Researcher: A lysine stands out at this site, a positive charge on a strand among exposed isoleucines. It belongs to a T9SS type A sorting domain-containing protein from a Flavobacteriales bacterium, and the binder is a nanobody, numbered sequentially rather than by an antibody scheme.

The target sequence: MQSGVYIYPNPIKENVTIRINNFNGNIQTEVYDLIGHRLQSTNETTFSLQDYAIEIYILKVAYGDKLQEVKVIKQ

The starting nanobody: QVQLVETGGGLVQPGGSLKLSCAASGSTSGIEFIGWYRQAPGKQRELVATMDGDEPIISEDSVKGRFTISRDNAKNTVYLQMNSLKPEDTAVYYCNAIIFRGGISRYWGQGTQVTVSS

Structure prediction before any mutation:
């Protein structure tokens, strides 16, 4: 079946929310820029990119024994 | 390797329009994002608009409703239609392509100057 990781809004103005269908456990998210710098790490499902430059970022979302990369756009 | 060639920049009066083109060549099959950044004097280079696959995304609030990004896949070309131009749109506009295979590969064009002035 398809991955159930949903990240919204995209583009992101300030706050971003991660929702995973069929999963109620803990979620750990790291945010990276395109040159590989880790910009934050959080266990919150809603968190802020307020001070981020307008750019493409990579969210690495760990849940259960899975890891998923999602590309997002900061507006 | 990917090569990007921008055309369409120039000098235009406030309220005018320009259409930028970016032709991509080389190993283009893996491009996930292709779009436009701009750098005004004394400022950081910032994303203006990008194609996320075939989805057009305007990233800069100050250009929403005025700029449109589009893609012609047959020509491997992305376009930025810029309407109602303002002096603050003055910048070098850079095409950028991003491939996410085996790491992150990012390619830049050499840039095209857009000057909005009376």
């Amino acid at each position: 079946m398809q991955s159930g990781v949903y990240i919204y809004p995209n583009p992101i103005k300030e706050n971003v929310t991660i929702r995973i269908n069929n999963f109620n456990g803990n979620i750990q998210t790291e945010v990276y820029d395109l040159i590989g710098h880790r910009l934050q790490s959080t266990n919150e499902t809603t968190f802020s990119l307020q001070d981020y430059a307008i750019e493409i970022y990579i969210l690495k979302v760990a849940y259960g024994d899975k890891l998923q990369e999602v590309k997002v756009i900061k507006q | 390797q990917v090569q990007l060639v921008e055309t369409g920049g120039g000098l235009v009066q406030p309220g005018g329009s320009l259409k930028l083109s970016c032709a991509a060549s080389g190993s283009t099959s893996g491009i996930e994002f292709i779009g436009w950044y701009r750098q005004a004097p004394g400022k950081q280079r910032e994303l203006v608009a990008t194609m996320d696959g075939d989805e057009p995304i305007i990233s800069e609030d100050s250009v929403k409703g005025r700029f449109t990004i589009s893609r012609d896949n047959a020509k491997n070309t992305v376009y930025l239609q810029m309407n109602s131009l303002k002096p603050e749109d003055t910048a070098v506009y850079y095409c950028n392509a991003i491939i996410f295979r085996g790491g992150i590969s990012r390619y830049w064009g050499q840039g095209t100057q857009v000057t909005v002035s009376s």

How do they meet?

Modeller: Nothing here has been made or tested; structures and binding effects alike are predictions. The lysine is target K71, paired with binder E32. Binder F33, I57, F100 and I104 cover a hydrophobic patch formed by target P11, L34, I56, I58 and I73. Target E55 takes a hydrogen bond from binder Y37 and a salt bridge from binder R106. Each design is compared with the current lead, initially this nanobody.

Researcher: Does E32K represent an improvement in binding?

Modeller: No, a predicted regression. Binder E32 in CDR1 rests against target K71 and forms a salt bridge with it, whereas K32 makes no lasting contact. The likely cost is exchanging an attraction for two positive charges that avoid each other.

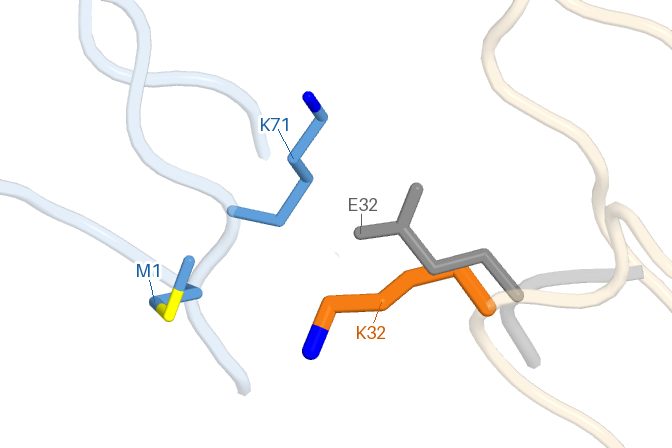
E32K near target M1 and K71, with the old side chain gray, the new one orange and target residues blue. These views use one predicted model apiece and draw its polar contacts as dashes; the text follows the consensus of the predictions, so the two can differ.

Researcher: Suppose someone swapped in E32L and I57M. Would that be an upgrade?

Modeller: No, a large predicted downgrade, with no reliable bound arrangement. Leucine cannot keep the salt bridge to target K71. In CDR2, flexible methionine replaces a branched isoleucine lying against target P11 and I73. Either replacement could be responsible.

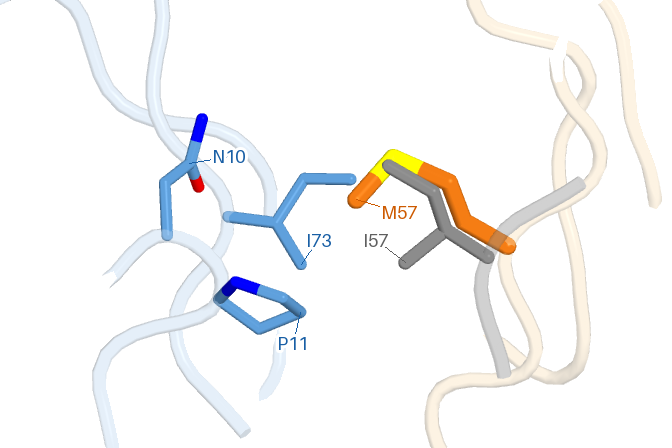
I57M with target N10, P11 and I73.

Researcher: How would you characterise the impact of F33Y with I104S on the bound state?

Modeller: It is predicted to be destabilised. In CDR1, Y33 keeps the phenylalanine's contacts with target I56, K71 and I73. In CDR3, S104 trades hydrophobic contact with target L34 and I58 for a hydrogen bond to the L34 backbone. Binder E32 also stops resting against K71, and binder I57 leaves target P11. The hydrogen bond may be poor compensation, but this design cannot separate the replacements.

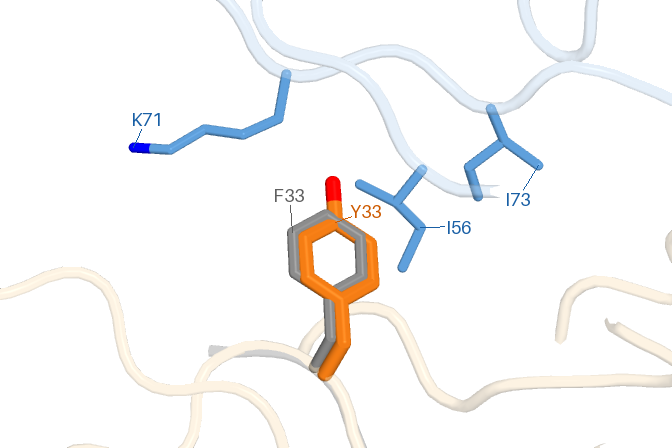
F33Y with target I56, K71 and I73.

Researcher: Statement: I104Y would impair recognition of the target. True?

Modeller: True, predicted recognition is severely impaired. Binder I104 fits against target L34 and I58, but with tyrosine the complex cannot be placed with confidence. Perhaps the long, rigid ring is too bulky there.

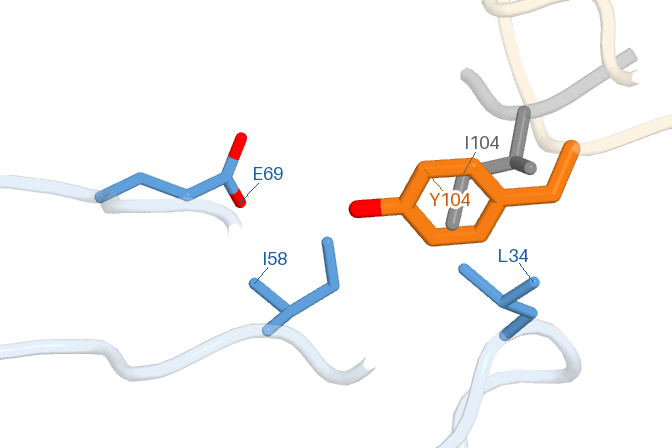
I104Y with target L34, I58 and E69.

Researcher: How does E32Q with F100G look for binding?

Modeller: Very poor; predicted binding deteriorates sharply, and no dependable complex emerges. Glutamine removes the charge that pairs with target K71. Glycine removes the CDR3 ring touching target L34, I58 and K71, and may loosen the loop. Both take a partner from that lysine, so the blame cannot be divided.

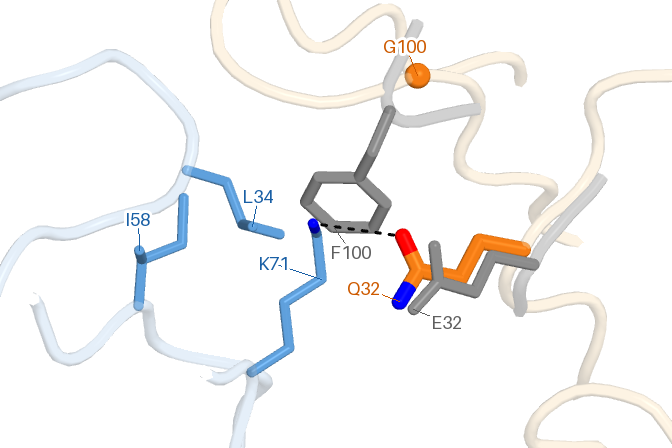
F100G and E32Q with target L34, I58 and K71.

Researcher: Is S59L tolerated without loss of affinity?

Modeller: Yes, and predicted affinity even improves. Binder S59 in CDR2 only grazes target I54, I73 and Q75, while leucine settles against them, probably burying more hydrophobic surface. Binder R106 also gains contact with target L34.

There are apparent costs. Binder I57 leaves target P11, binder I58 loses its backbone hydrogen bond to target Q75, and binder D61 loses its salt bridge to target K13, which now has the like-charged binder K64 nearby. Even so, this becomes the current lead.

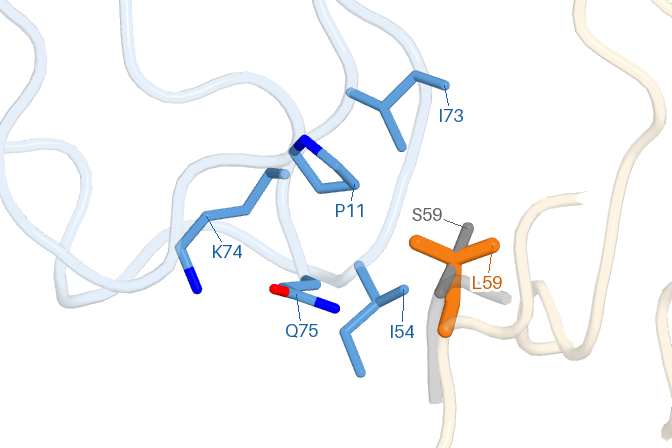
S59L with target P11, I54, I73 and Q75.

Researcher: Does L59K improve binding?

Modeller: No, it is a large predicted regression, leaving no trustworthy bound structure. Where leucine meets target I54, I73 and Q75, lysine would bring a charge onto largely nonpolar surface, which is plausibly expensive. L59 stays.

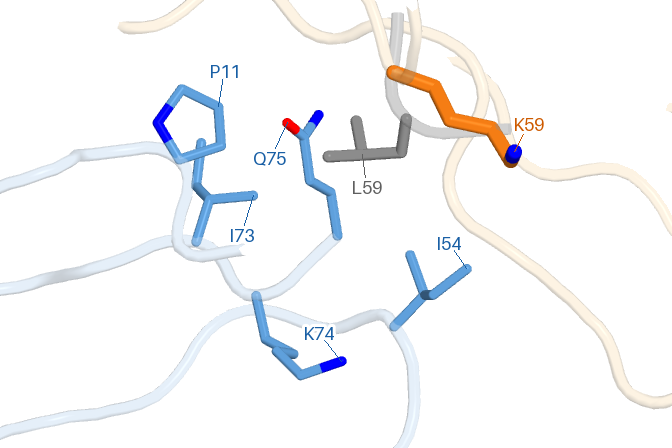
L59K with target I54, I73, K74 and Q75.

Researcher: Would swapping in I98T and R106N be an upgrade?

Modeller: No, a steep downgrade in the prediction, and the binding mode becomes uncertain. Both sit in CDR3. Binder I98 only brushes target L34 and I56, while R106 leans on L34 and forms the salt bridge to target E55. Short, neutral asparagine cannot supply that bridge, though the more polar threonine may also matter.

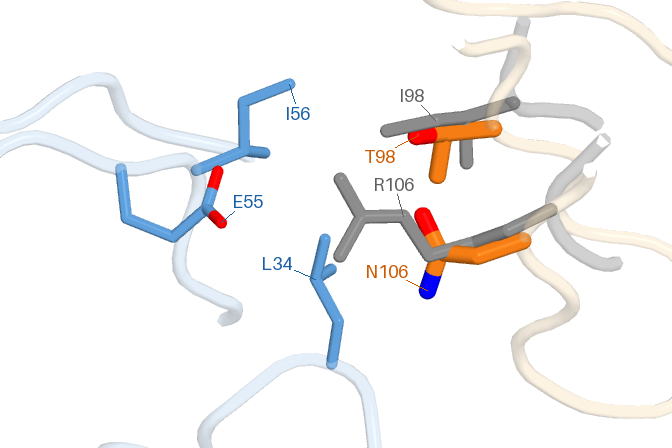
R106N and I98T with target L34, E55 and I56.

Researcher: What do I58V and I104V together do to the bound state?

Modeller: They are predicted to stabilise it. Binder I58 in CDR2 has only a glancing contact with target Q75, and V58 has no persistent one. Binder V104 keeps target L34 but lets go of target I58. Meanwhile, framework K64 moves away from target K13 and hydrogen-bonds to Q75. That shift may help, but the contacts don't show why smaller side chains do better, or which deserves credit. Both join the current lead.

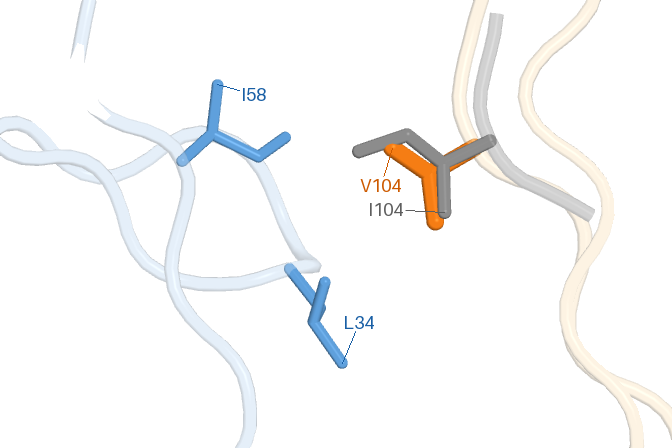
I104V with target L34 and I58.

Researcher: Statement: F33L with R106Q would impair recognition. True?

Modeller: True, according to the prediction. Binder L33 keeps target I56 and K71 but no longer reaches I73. Binder Q106 still touches target L34 but lacks the salt bridge to E55. Binder I57 also loses I73, and F100 loses L34. New contacts, from binder L47 to target I56, binder V104 to target I58 and binder D52 to K71 as a salt bridge, apparently fail to compensate.

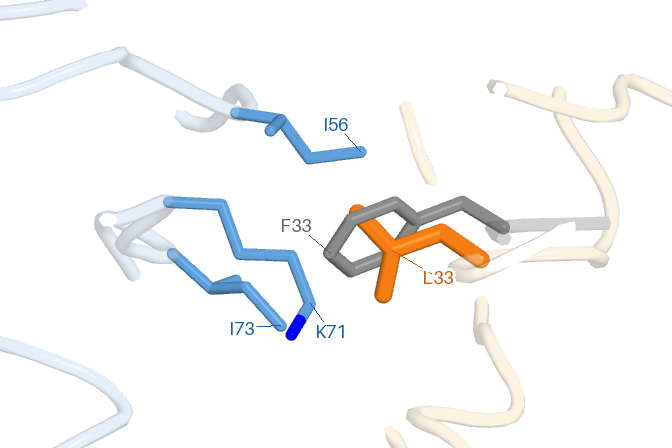
F33L with target I56, K71 and I73.

Researcher: How does I57Y look?

Modeller: Promising: predicted binding improves. In the current lead, binder I57 touches only target I73. Tyrosine spans both I73 and P11, and aromatic rings often stack well on proline, which may explain the gain. Binder K64 drifts back near target K13, yet the design comes out ahead and becomes the current lead.

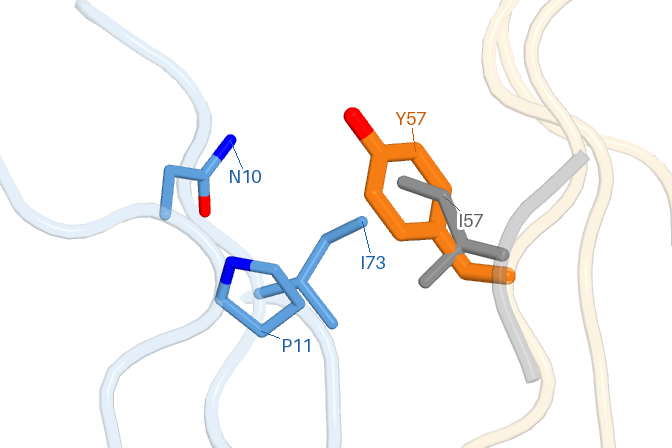
I57Y with target N10, P11 and I73.

Researcher: Is F100T tolerated without loss of affinity?

Modeller: No, predicted affinity falls. Binder F100 reaches across target L34, I58 and K71. Threonine still touches K71 and adds a hydrogen bond to it, but abandons the hydrophobic residues. Covering them seems worth more than the polar contact.

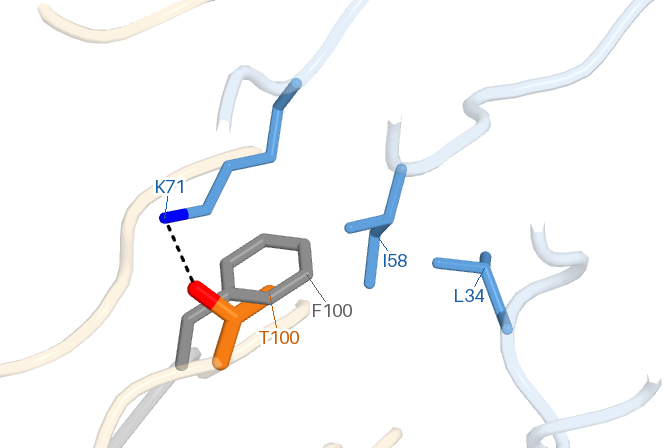
F100T with target L34, I58 and K71.

Researcher: Does L59G with F100G represent an improvement?

Modeller: No, a major predicted regression. Binder L59 now lies against target P11, I54, I73 and Q75, whereas G59 just skims I54 and Q75. Binder G100 loses target L34 and I58 and hardly reaches K71. Binder V58 gains a backbone hydrogen bond to Q75, and I98 meets K71, but these seem little return for uncovering both ends of the patch. Each glycine's share is unknown.

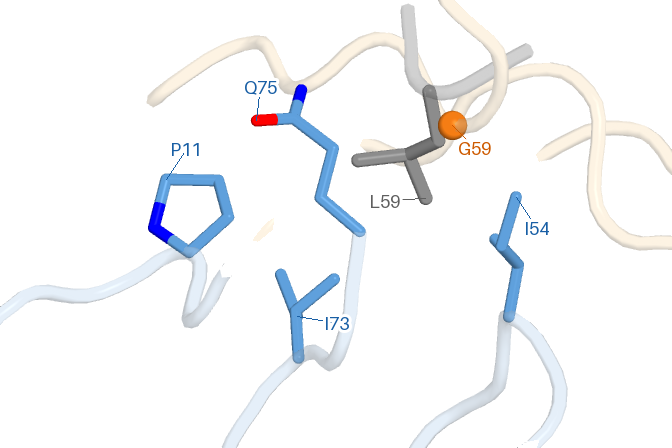
L59G with target P11, I54, I73 and Q75.

Researcher: Suppose someone swapped in F33Y alone. An upgrade?

Modeller: No, more of a wash in predicted binding. Tyrosine meets target I56, K71 and I73 just as phenylalanine does, and its hydroxyl adds no evident partner. This points to I104S as the trouble in the earlier pairing, although the surrounding sequence has since changed. The current lead keeps F33.

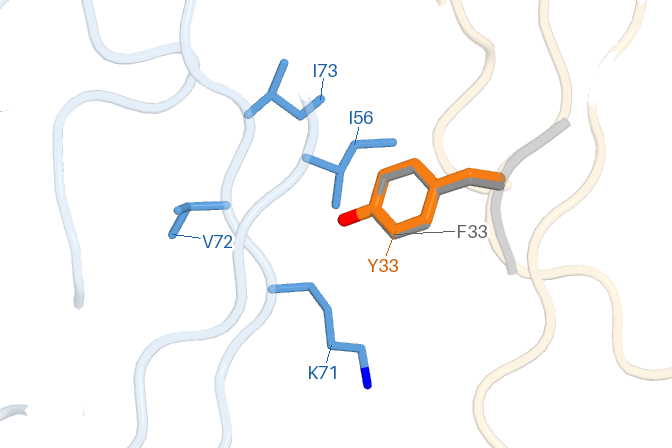
F33Y with target I56, K71, V72 and I73.

Researcher: How would you characterise the impact of F100W?

Modeller: The modelled bound state is destabilised. Tryptophan retains target L34, I58 and K71, but nearby binder V104 loses its contact with L34. The larger ring may crowd its own loop. With smaller and larger side chains both faring worse, phenylalanine appears well sized.

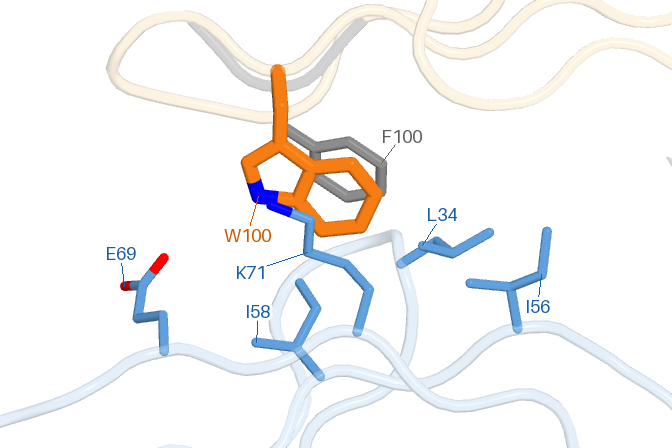
F100W with target L34, I58 and K71.

Researcher: Statement: F33L alone would impair recognition. True?

Modeller: True, and the predicted impairment is large. Leucine again holds target I56 and K71 but misses I73, and binder F100 again loses target L34. A salt bridge from binder D52 to K71 and contact between binder I98 and I56 do not rescue it. Since tyrosine is tolerated, an aromatic ring's reach is probably what counts. This also leaves the effect of R106Q in the earlier pair unresolved.

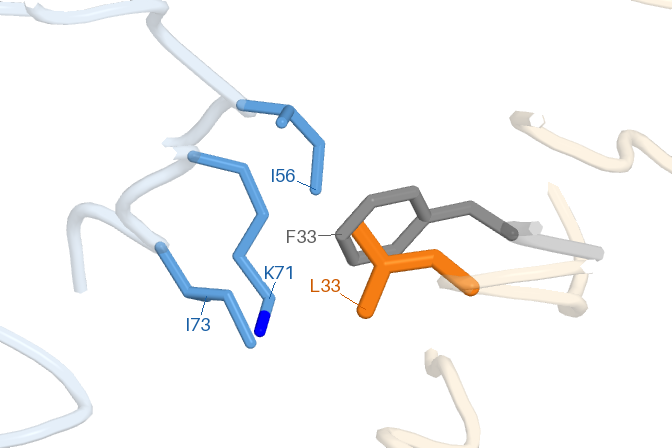
F33L with target I56, K71 and I73.

Researcher: Which design is best overall?

Modeller: The one carrying I57Y, I58V, S59L and I104V. It is predicted to bind far better than the start, with a confidently modelled interface.

Its sequence: QVQLVETGGGLVQPGGSLKLSCAASGSTSGIEFIGWYRQAPGKQRELVATMDGDEPYVLEDSVKGRFTISRDNAKNTVYLQMNSLKPEDTAVYYCNAIIFRGGVSRYWGQGTQVTVSS

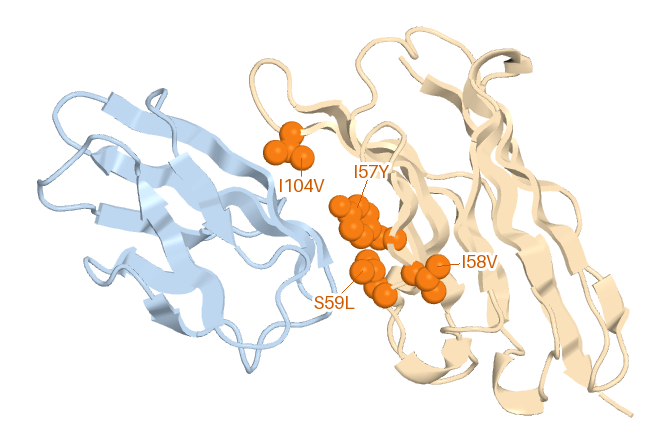
The final complex, with the target pale blue, the binder pale orange and side chains that differ from the start as orange spheres.

Researcher: What does this target want from a binder?

Modeller: The predictions favor broad, well-fitted cover of its hydrophobic patch. On the binder, that means phenylalanine or tyrosine at 33 over target I56, K71 and I73, and phenylalanine at 100 over target L34, I58 and K71. In CDR2, they favor tyrosine at 57 against target P11 and I73, and leucine at 59 reaching target I54 and Q75 as well. A compact hydrophobic side chain suits 104, though valine's gain comes only alongside binder V58.

Around the patch, they favor complementary charges: binder E32 for target K71 and, less certainly because it never changes alone, binder R106 for target E55. Framework Y37 and L47 also meet E55 but are never varied.

They disfavor lysine at binder 32 or 59, leucine at 33, oversized rings at 100 or 104, and giving up hydrophobic contact for a hydrogen bond.